# Designing an antibody Fv against a secreted Verticillium protein

The target is a secreted protein from Verticillium: MHVPTQLAVSLLAGLATADFYLWSGSCSTSSGLKFPLSVASNSGPCSGTVWKGDWGSNIMNTTDPCNKNAEYWYKRTGSGTYDLFRDLAGTRKVGNCKDGGRVVQTCGLTPIVCSMGRIGHCKTPTCNMKN

The starting Fv, with each chain numbered sequentially: VH: QVQLQQSGPGLVKPSGTLSLTCAVSGASISSGYSWSWVRQSPGRGLEWIGGIYSSGTTEYSPSLKSRVTMSVDQPKNQFSLHLTSVTAADTAVYYCAREFGRNDYWGQGTLVTVSS VL: DIQLTQSPSSLSVSVGDRVTITCRASQALFSQVAWYQQKPGKAPKLLLYAASNLQSGVPSRFSGSGSGTDFTLTISSLQPEDFATYYCQHQLPPDFFGGGTKVEIK

Predicted starting complex, target first:
């Protein structure tokens, strides 16, 4: 299948791709406290919009990693898949999220260390991966 | 409009269990938010107690972890706090809140007094 | 563990003053710092999140800035309804609140 979203991204933002990733992981402090961390990011798991979300929920909400004044609503469509909306009512669909693969990345956020798994790959014309 | 309505007794005897419930309207508790409890006392300020997701995953403050449990009742759209072995130091106003990178909606607060 | 030190603990000011409140973390943080306003007998009210994002319905005279260890809340021109206690919060577990800053009339 041809990729019309890359053409649209090229027209709007030059060569940037129209996607971002959801990451879920576990973090440890230097004192041994462990906690979960979720990140929506167009620039990797070690920066971006942080939230205390549970990716498996039927409905989720995050700040838009490309526009901090906007939000995405995620409505589950299957195992690990979501439709992406601008509104809770689901009247403005803007993309979808599929399985993010089995990518794992470590973040050292001194003194916090996190092991972050890429759990979602969200495609939308409204958010581009940073080069 | 999301609203959080608290209920539970305001007086607990020492060594007893503090139990509070927060009923959520205007949003589903099954969303990806954390549902948290925060308390406030004159000598200690605001203190995060912990939070729970609808999945049952919990995070508890290290100082309270041994005495605290939280639960979610998805059918009733409610979440609850249980704090055991209470003392006078647990006297505070207790708040429930919804958390998504920030505590955007709060319950009305419940003063719980631990007194013999 | 992360400690939040909020300063000043109180200040006495007049309507129209520019107010700056600081929140210092013992370690560098994500910009996951929120600011709350609390009036007596009421639950805290969210003003700012992620250091600089204004919550919906909050007047534009409130602003936030900072990164790393130093974060500030600024009220550009204090109004009568702004006399309250202000708290910062770091939202990575364990979530921590600053000790509060009471803003009161001079």
């Amino acid at each position: 299948m041809h990729v019309p979203t890359q053409l649209a991204v090229s027209l709007l933002a030059g060569l940037a791709t129209a996607d971002f990733y959801l990451w879920s992981g576990s973090c440890s402090t230097s004192s041994g406290l462990k906690f979960p961390l979720s990140v929506a990011s167009n620039s990797g798991p070690c920066s971006g919009t942080v939230w205390k979300g549970d990716w498996g929920s039927n409905i989720m909400n995050t700040t838009d990693p490309c526009n901090k004044n906007a939000e995405y609503w995620y409505k589950r469509t299957g195992s690990g898949t979501y439709d992406l909306f601008r509104d809770l009512a689901g009247t403005r669909k803007v993309g979808n999220c599929k399985d993010g693969g089995r990518v794992v990345q470590t973040c050292g956020l001194t003194p916090i260390v996190c092991s972050m798994g890429r759990i979602g790959h969200c495609k939308t014309p409204t958010c581009n991966m940073k080069n | 409009q999301v609203q959080l309505q608290q209920s539970g007794p305001g007086l607990v005897k020492p060594s007893g269990t503090l139990s509070l419930t927060c009923a959520v309207s205007g949003a589903s508790i099954s969303s990806g938010y954390s549902w948290s409890w925060v308390r406030q006392s004159p000598g200690r300020g605001l203190e995060w107690i912990g939070g729970i997701y609808s999945s049952g995953t919990t995070e508890y403050s290290p100082s309270l972890k041994s005495r605290v449990t939280m639960s979610v009742d998805q059918p009733k759209n409610q979440f609850s706090l249980h704090l055991t072995s209470v003392t006078a130091a647990d006297t505070a106003v207790y708040y429930c809140a919804r958390e998504f990178g920030r505590n955007d909606y709060w319950g009305q607060g419940t003063l719980v007094t631990v007194s013999s | 563990d992360i400690q939040l030190t909020q300063s000043p603990s109180s200040l006495s000011v007049s309507v129209g003053d520019r107010v700056t409140i600081t929140c210092r973390a013992s370690q560098a943080l994500f910009s996951q710092v929120a600011w709350y306003q609390q009036k007596p007998g009421k639950a805290p009210k969210l003003l700012l999140y992620a250091a600089s994002n204004l919550q919906s319905g909050v007047p534009s005279r409130f602003s936030g800035s900072g990164s790393g260890t130093d974060f500030t809340l600024t009220i550009s021109s204090l109004q009568p309804e702004d006399f309250a206690t202000y708290y910062c919060q770091h939202q990575l577990p364990p979530d921590f609140f600053g000790g509060g800053t009471k803003v009161e009339i001079k």

All structures and binding changes described here come from a computational model, and none has been observed experimentally.

1. The first variant changes P to G at light-chain position 93, in CDR-L3, and is predicted to bind more tightly than the starting design. The starting design cannot be placed reliably on the target, whereas this one can, with light-chain G93 just brushing target F35 and K52. So little contact suggests that the benefit comes from freeing the backbone from proline's ring. The variant becomes the best design so far.

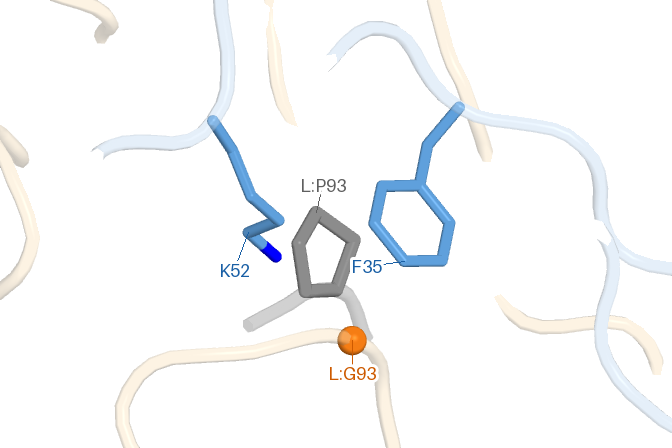
P to G at light-chain position 93 near target F35 and K52, with the old side chain gray, the new one orange and target residues blue. These views use one predicted model apiece and draw its polar contacts as dashes; the text goes by what most predictions agree on, which may be fewer bonds.

2. This variant combines Y to V at heavy-chain position 53, F to W at heavy-chain 100 and L to Y at light-chain 29. It scores far below the best design so far and is dropped. The original residues rest against target P36, K52 and G53; W51, N61 and T62; and C107, G108 and I112, respectively. No dependable binding arrangement remains, so the damage cannot be traced to one site.

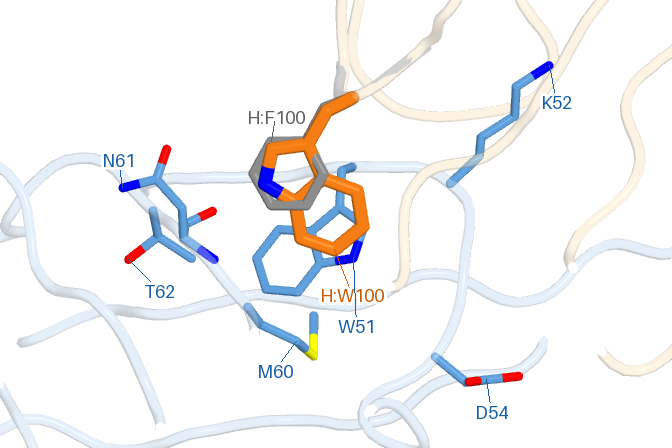
F to W at heavy-chain position 100, overlaid on the earlier pose, with target W51, N61 and T62.

3. Replacing G with S at heavy-chain position 32 and Q with F at light-chain 27 puts the variant ahead in the prediction. In CDR-H1, the glycine only grazes the target, while serine lies against target W51 and M60. In CDR-L1, phenylalanine gives up hydrogen bonds to the backbone of target L109 and I112 but keeps contact with P111 and I112, nonpolar partners that plausibly suit its ring. Both replacements are carried forward.

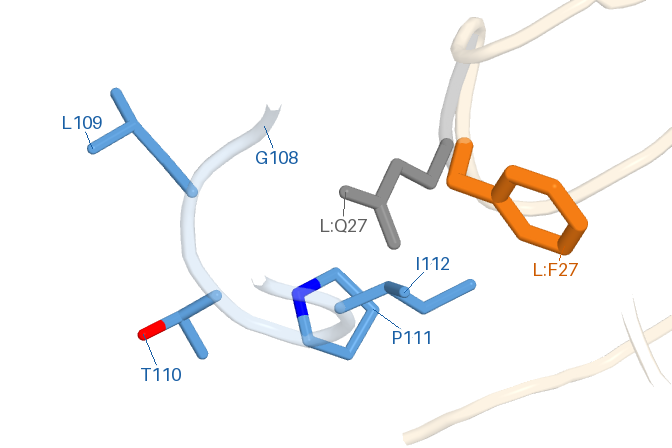
Q to F at light-chain position 27, with target L109, P111 and I112.

4. Next come E to Y at heavy-chain position 59, F to N at heavy-chain 100 and F to T at light-chain 30. Predicted binding is stronger. Heavy-chain 59 exchanges contact with target K34 for P36. In CDR-H3, asparagine hydrogen-bonds to the side chain and backbone of target N61, which phenylalanine could only lean on. Light-chain T30 covers less surface than its predecessor but retains target S47 and V50. Heavy-chain E99 also regains a salt bridge to target K52. The individual contributions are unresolved, and all three replacements join the best design so far.

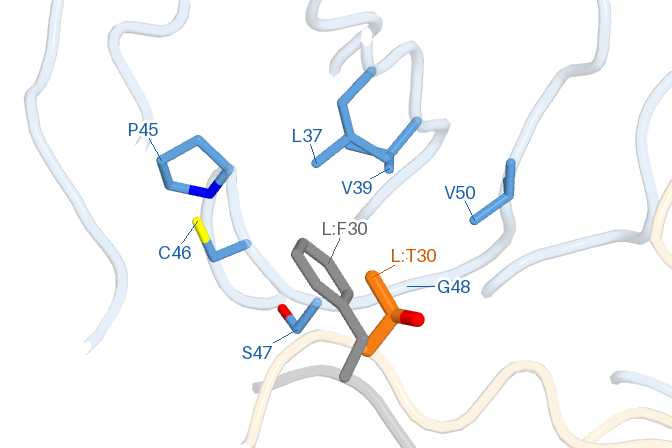
F to T at light-chain position 30, with target L37, V39, S47 and V50.

5. The heavy chain receives Y to R at position 33 and S to T at 55, and the light chain F to I at 27 and L to K at 92. The variant is far inferior by the score and is discarded. The original residues meet target W73, D54, I112 and the F35/L37 patch, respectively, but the new complex cannot be modelled with confidence. A charged lysine against that nonpolar patch is one possible cause.

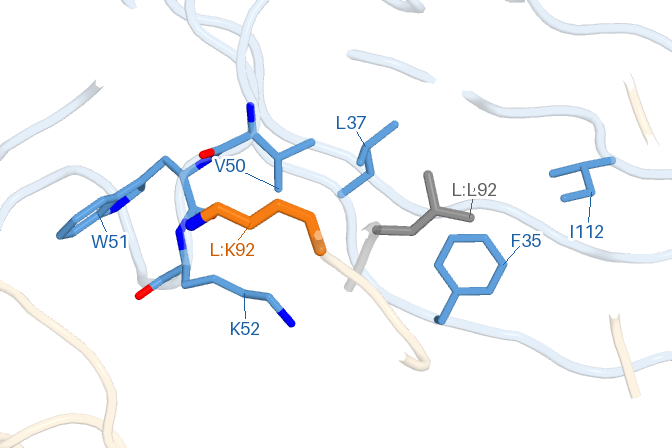
L to K at light-chain position 92, overlaid on the earlier pose, with target F35, L37 and K52.

6. With Q to G at light-chain position 91 alone, the variant is predicted to bind more weakly. Glutamine lies against target K52, whereas glycine makes only a faint contact with V50. Heavy-chain T57 also loses its hydrogen bond to target D54. The side chain probably helps enclose the lysine, and glutamine stays.

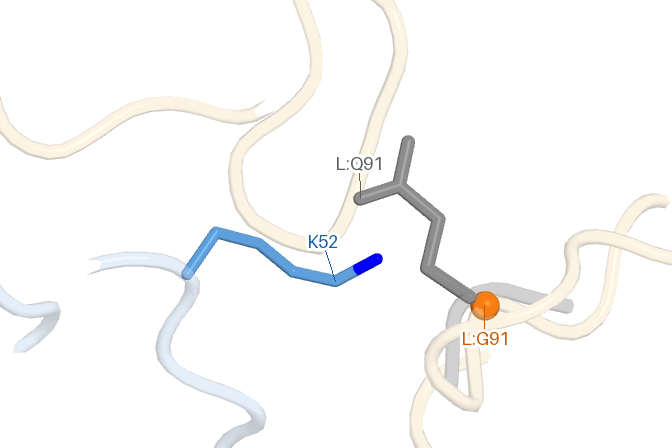
Q to G at light-chain position 91, with target K52.

7. Changing L to M at light-chain position 92 leaves the variant behind in the prediction. Leucine touches target F35 and L37, and its backbone hydrogen-bonds to K52. Methionine keeps only the F35 contact. In these surroundings the branched side chain seems to fit better, so the replacement is not kept.

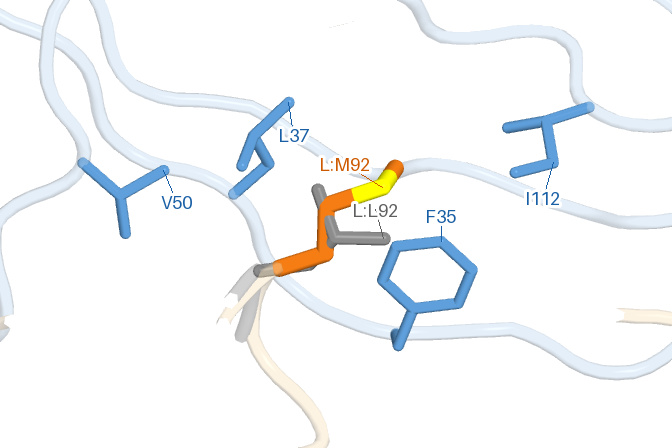
L to M at light-chain position 92, with target F35 and L37.

8. A variant with Y to R at heavy-chain position 33, S to P at heavy-chain 55 and F to V at light-chain 27 scores below the best design so far. Arginine trades contact with target W73 for a salt bridge to E71, and valine still reaches target I112. Proline, lacking a hydroxyl, loses serine's hydrogen bond to target D54. The new salt bridge apparently fails to offset the losses, and the set is dropped.

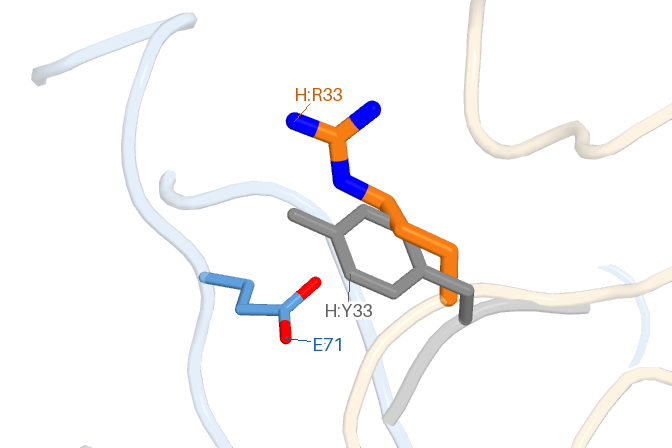
Y to R at heavy-chain position 33, with target E71 and the old binder overlaid on the new pose.

9. Here T becomes G at heavy-chain position 57, while light-chain N53, G93 and D95 each become Q. Predicted binding is much weaker, and none is retained. The original residues supply hydrogen bonds to target D54, K68 and K52 and, from light-chain D95, a salt bridge to K52. Neutral glutamine cannot replace that charge, though with no trustworthy model of the complex, the cause stays uncertain.

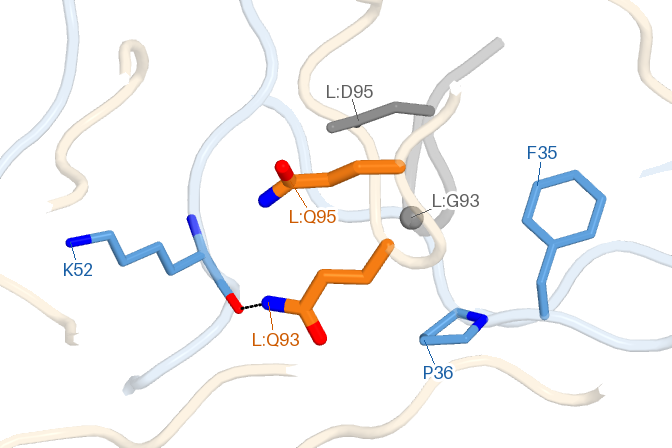
G to Q at light-chain position 93 and D to Q at 95, with target F35, P36 and K52.

10. The single replacement of L with I at light-chain position 29 scores far below the best design so far. Leucine nestles against target C46, I112 and C114, but isoleucine reaches only I112. The two have the same size and similar hydrophobicity, so shape is the likely explanation: isoleucine branches closer to the backbone. Leucine remains.

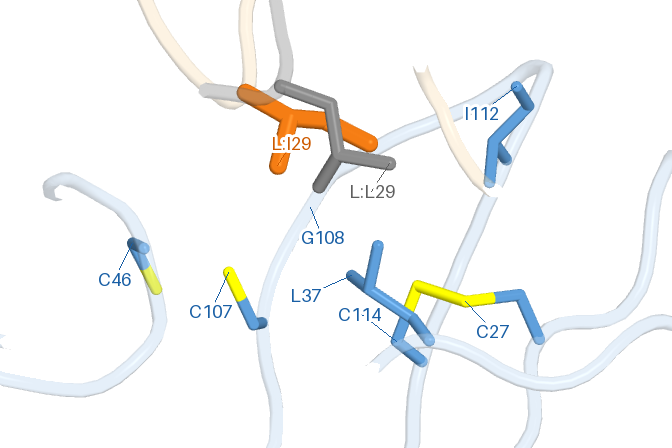
L to I at light-chain position 29, with target C46, I112 and C114.

11. Three light-chain replacements, T to Q at position 30, N to Q at 53 and G to Y at 93, come out far behind in the prediction and are set aside. Beforehand, threonine sits against target S47 and V50, asparagine bonds to the backbone of target K68, and glycine's backbone bonds to target K52. Afterward, the Fv has no reliable placement. Each new residue is larger, so crowding is plausible but unproven.

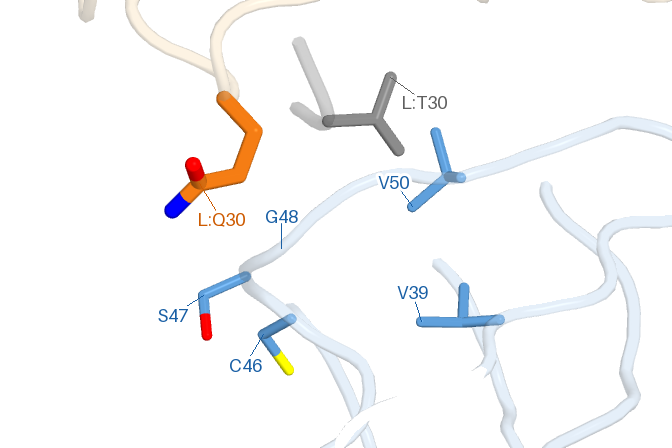
T to Q at light-chain position 30, with target S47 and V50.

12. With F to Q at light-chain position 27, restoring the starting residue, the variant is predicted to bind much more weakly. Contact moves from target I112 to P111, the whole Fv shifts, and heavy-chain contacts with target D54 are lost. This isolates one replacement from variant 3 and supports keeping phenylalanine, whose ring may steady this edge of the interface.

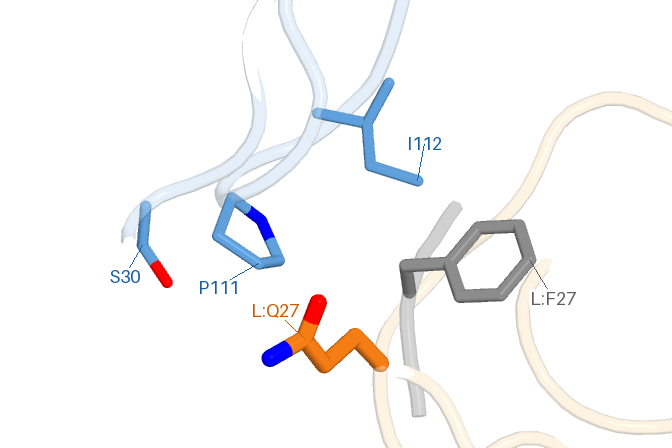
F to Q at light-chain position 27, with target P111 and I112 and the old binder overlaid on the new pose.

13. Pairing Y to F at heavy-chain position 33 with L to M at light-chain 92 gives a variant that is inferior by the score. Phenylalanine preserves the contact with target W73. Methionine merely skims target L37, V50 and K52, losing leucine's close fit and backbone hydrogen bond. Given variant 7, methionine could account for the decline. Neither replacement is adopted.

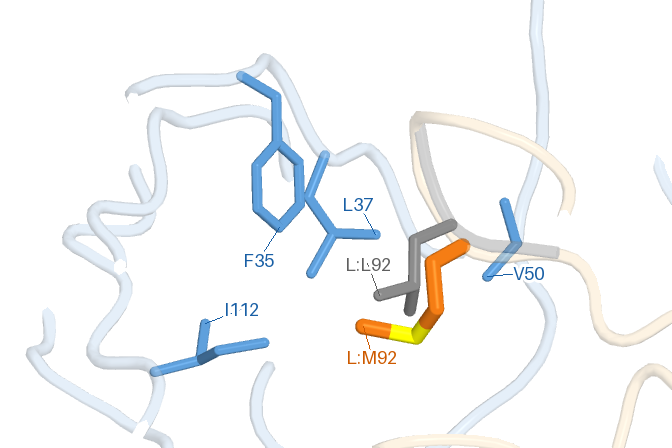
L to M at light-chain position 92, with target F35, L37 and V50.

14. This variant changes S to Q at heavy-chain position 34, Y to H at 53 and S to E at 54, plus L to W at light-chain 29. It scores far below the best design so far and is dropped. Heavy-chain 34 and 53 lose their hold on target K52, and the glutamate finds no stable partner. Tryptophan meets target L37, C107, L109 and C114, but the Fv shifts. Added contact at one edge may come at the expense of the center.

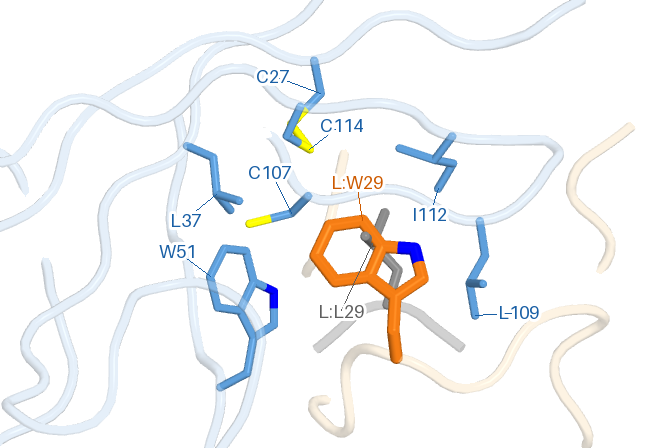
L to W at light-chain position 29, with target L37, C107, L109 and C114.

15. With S to D at heavy-chain position 34 and N to D at heavy-chain 100, predicted binding is much weaker. Heavy-chain D34 adds a salt bridge to target K52, but heavy-chain D100 loses the hydrogen bonds to target N61 and hardly reaches T63. Aspartate lacks asparagine's side-chain hydrogen-bond donor, and the lysine already has acidic partners. Either factor could matter, and both replacements are discarded.

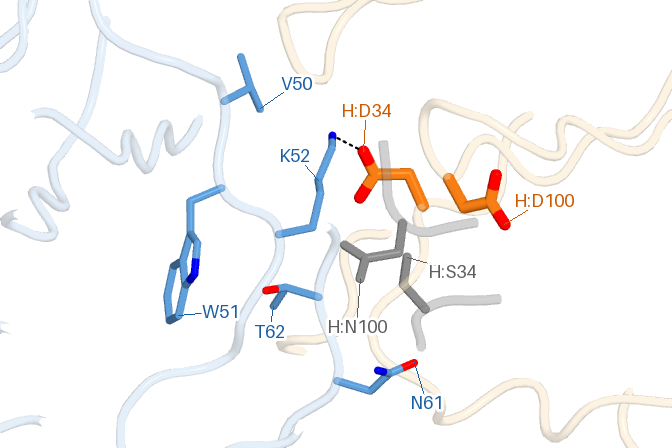
S to D at heavy-chain position 34 and N to D at 100, with target K52 and N61.

16. Changing G to P at light-chain position 93 puts the variant far behind in the prediction. Glycine's backbone hydrogen-bonds to target K52, while with proline the model again finds no convincing complex. This mirrors variant 1 and suggests that the loop needs a backbone shape that proline prevents. Glycine stays.

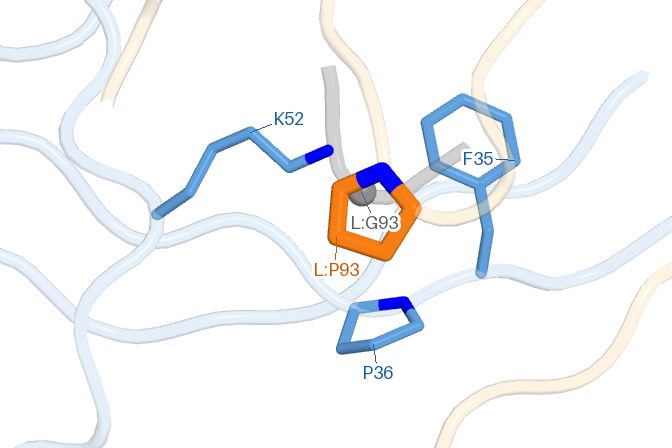
G to P at light-chain position 93, with target F35, P36 and K52.

17. The replacements are S to I at heavy-chain position 31 and, in the light chain, S to D at 52, N to T at 53 and L to M at 92. The variant is superior by the score, and all four are kept. Two residues without steady contacts give way to ones that engage: isoleucine meets nonpolar target I59 and L88, and aspartate forms a salt bridge with target K68. Threonine loses a hydrogen bond but stays against target K68 and N69. Methionine now touches target L37 and I112. Since it scores below leucine when tried alone, the gain probably comes from its companions or from the combination.

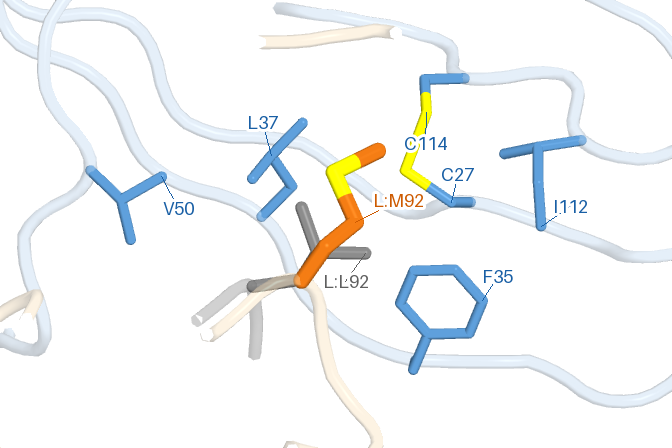
L to M at light-chain position 92, with target F35, L37 and I112.

Variant 17 is the best design overall, predicted to bind far more tightly than the start and with a confidently modelled interface: VH: QVQLQQSGPGLVKPSGTLSLTCAVSGASISISYSWSWVRQSPGRGLEWIGGIYSSGTTYYSPSLKSRVTMSVDQPKNQFSLHLTSVTAADTAVYYCARENGRNDYWGQGTLVTVSS VL: DIQLTQSPSSLSVSVGDRVTITCRASFALTSQVAWYQQKPGKAPKLLLYAADTLQSGVPSRFSGSGSGTDFTLTISSLQPEDFATYYCQHQMGPDFFGGGTKVEIK

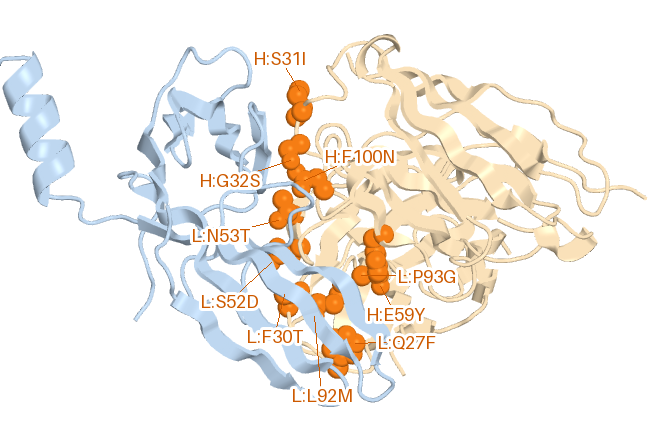
The whole final complex, with the target pale blue, the binder pale orange and side chains that differ from the start as orange spheres.

The predictions favor a binder that surrounds target K52, with acidic heavy-chain E99 and light-chain D95 forming salt bridges, and heavy-chain S34 and Y53 and light-chain Q91 alongside. Along target F35, L37, I112 and C114, they favor nonpolar side chains of the right shape: F at light-chain 27, L at 29 and, depending on context, L or M at 92. Single replacements give the clearest support for light-chain F27, L29, Q91 and G93.

With support only from combined replacements, the predictions also favor small, neutral hydrogen-bonding residues at heavy-chain 32, 55 and 100, facing target D54, S57 and N61. The same evidence backs compact T at light-chain 30, Y at heavy-chain 59 against target P36, nonpolar I at heavy-chain 31 and an acid at light-chain 52 opposite target K68.

In the light chain, the predictions argue against proline at 93, isoleucine at 29, glutamine at 27 and glycine at 91. More tentatively, they discourage bulky aromatics at light-chain 29 and new salt bridges gained while existing hydrogen bonds are lost.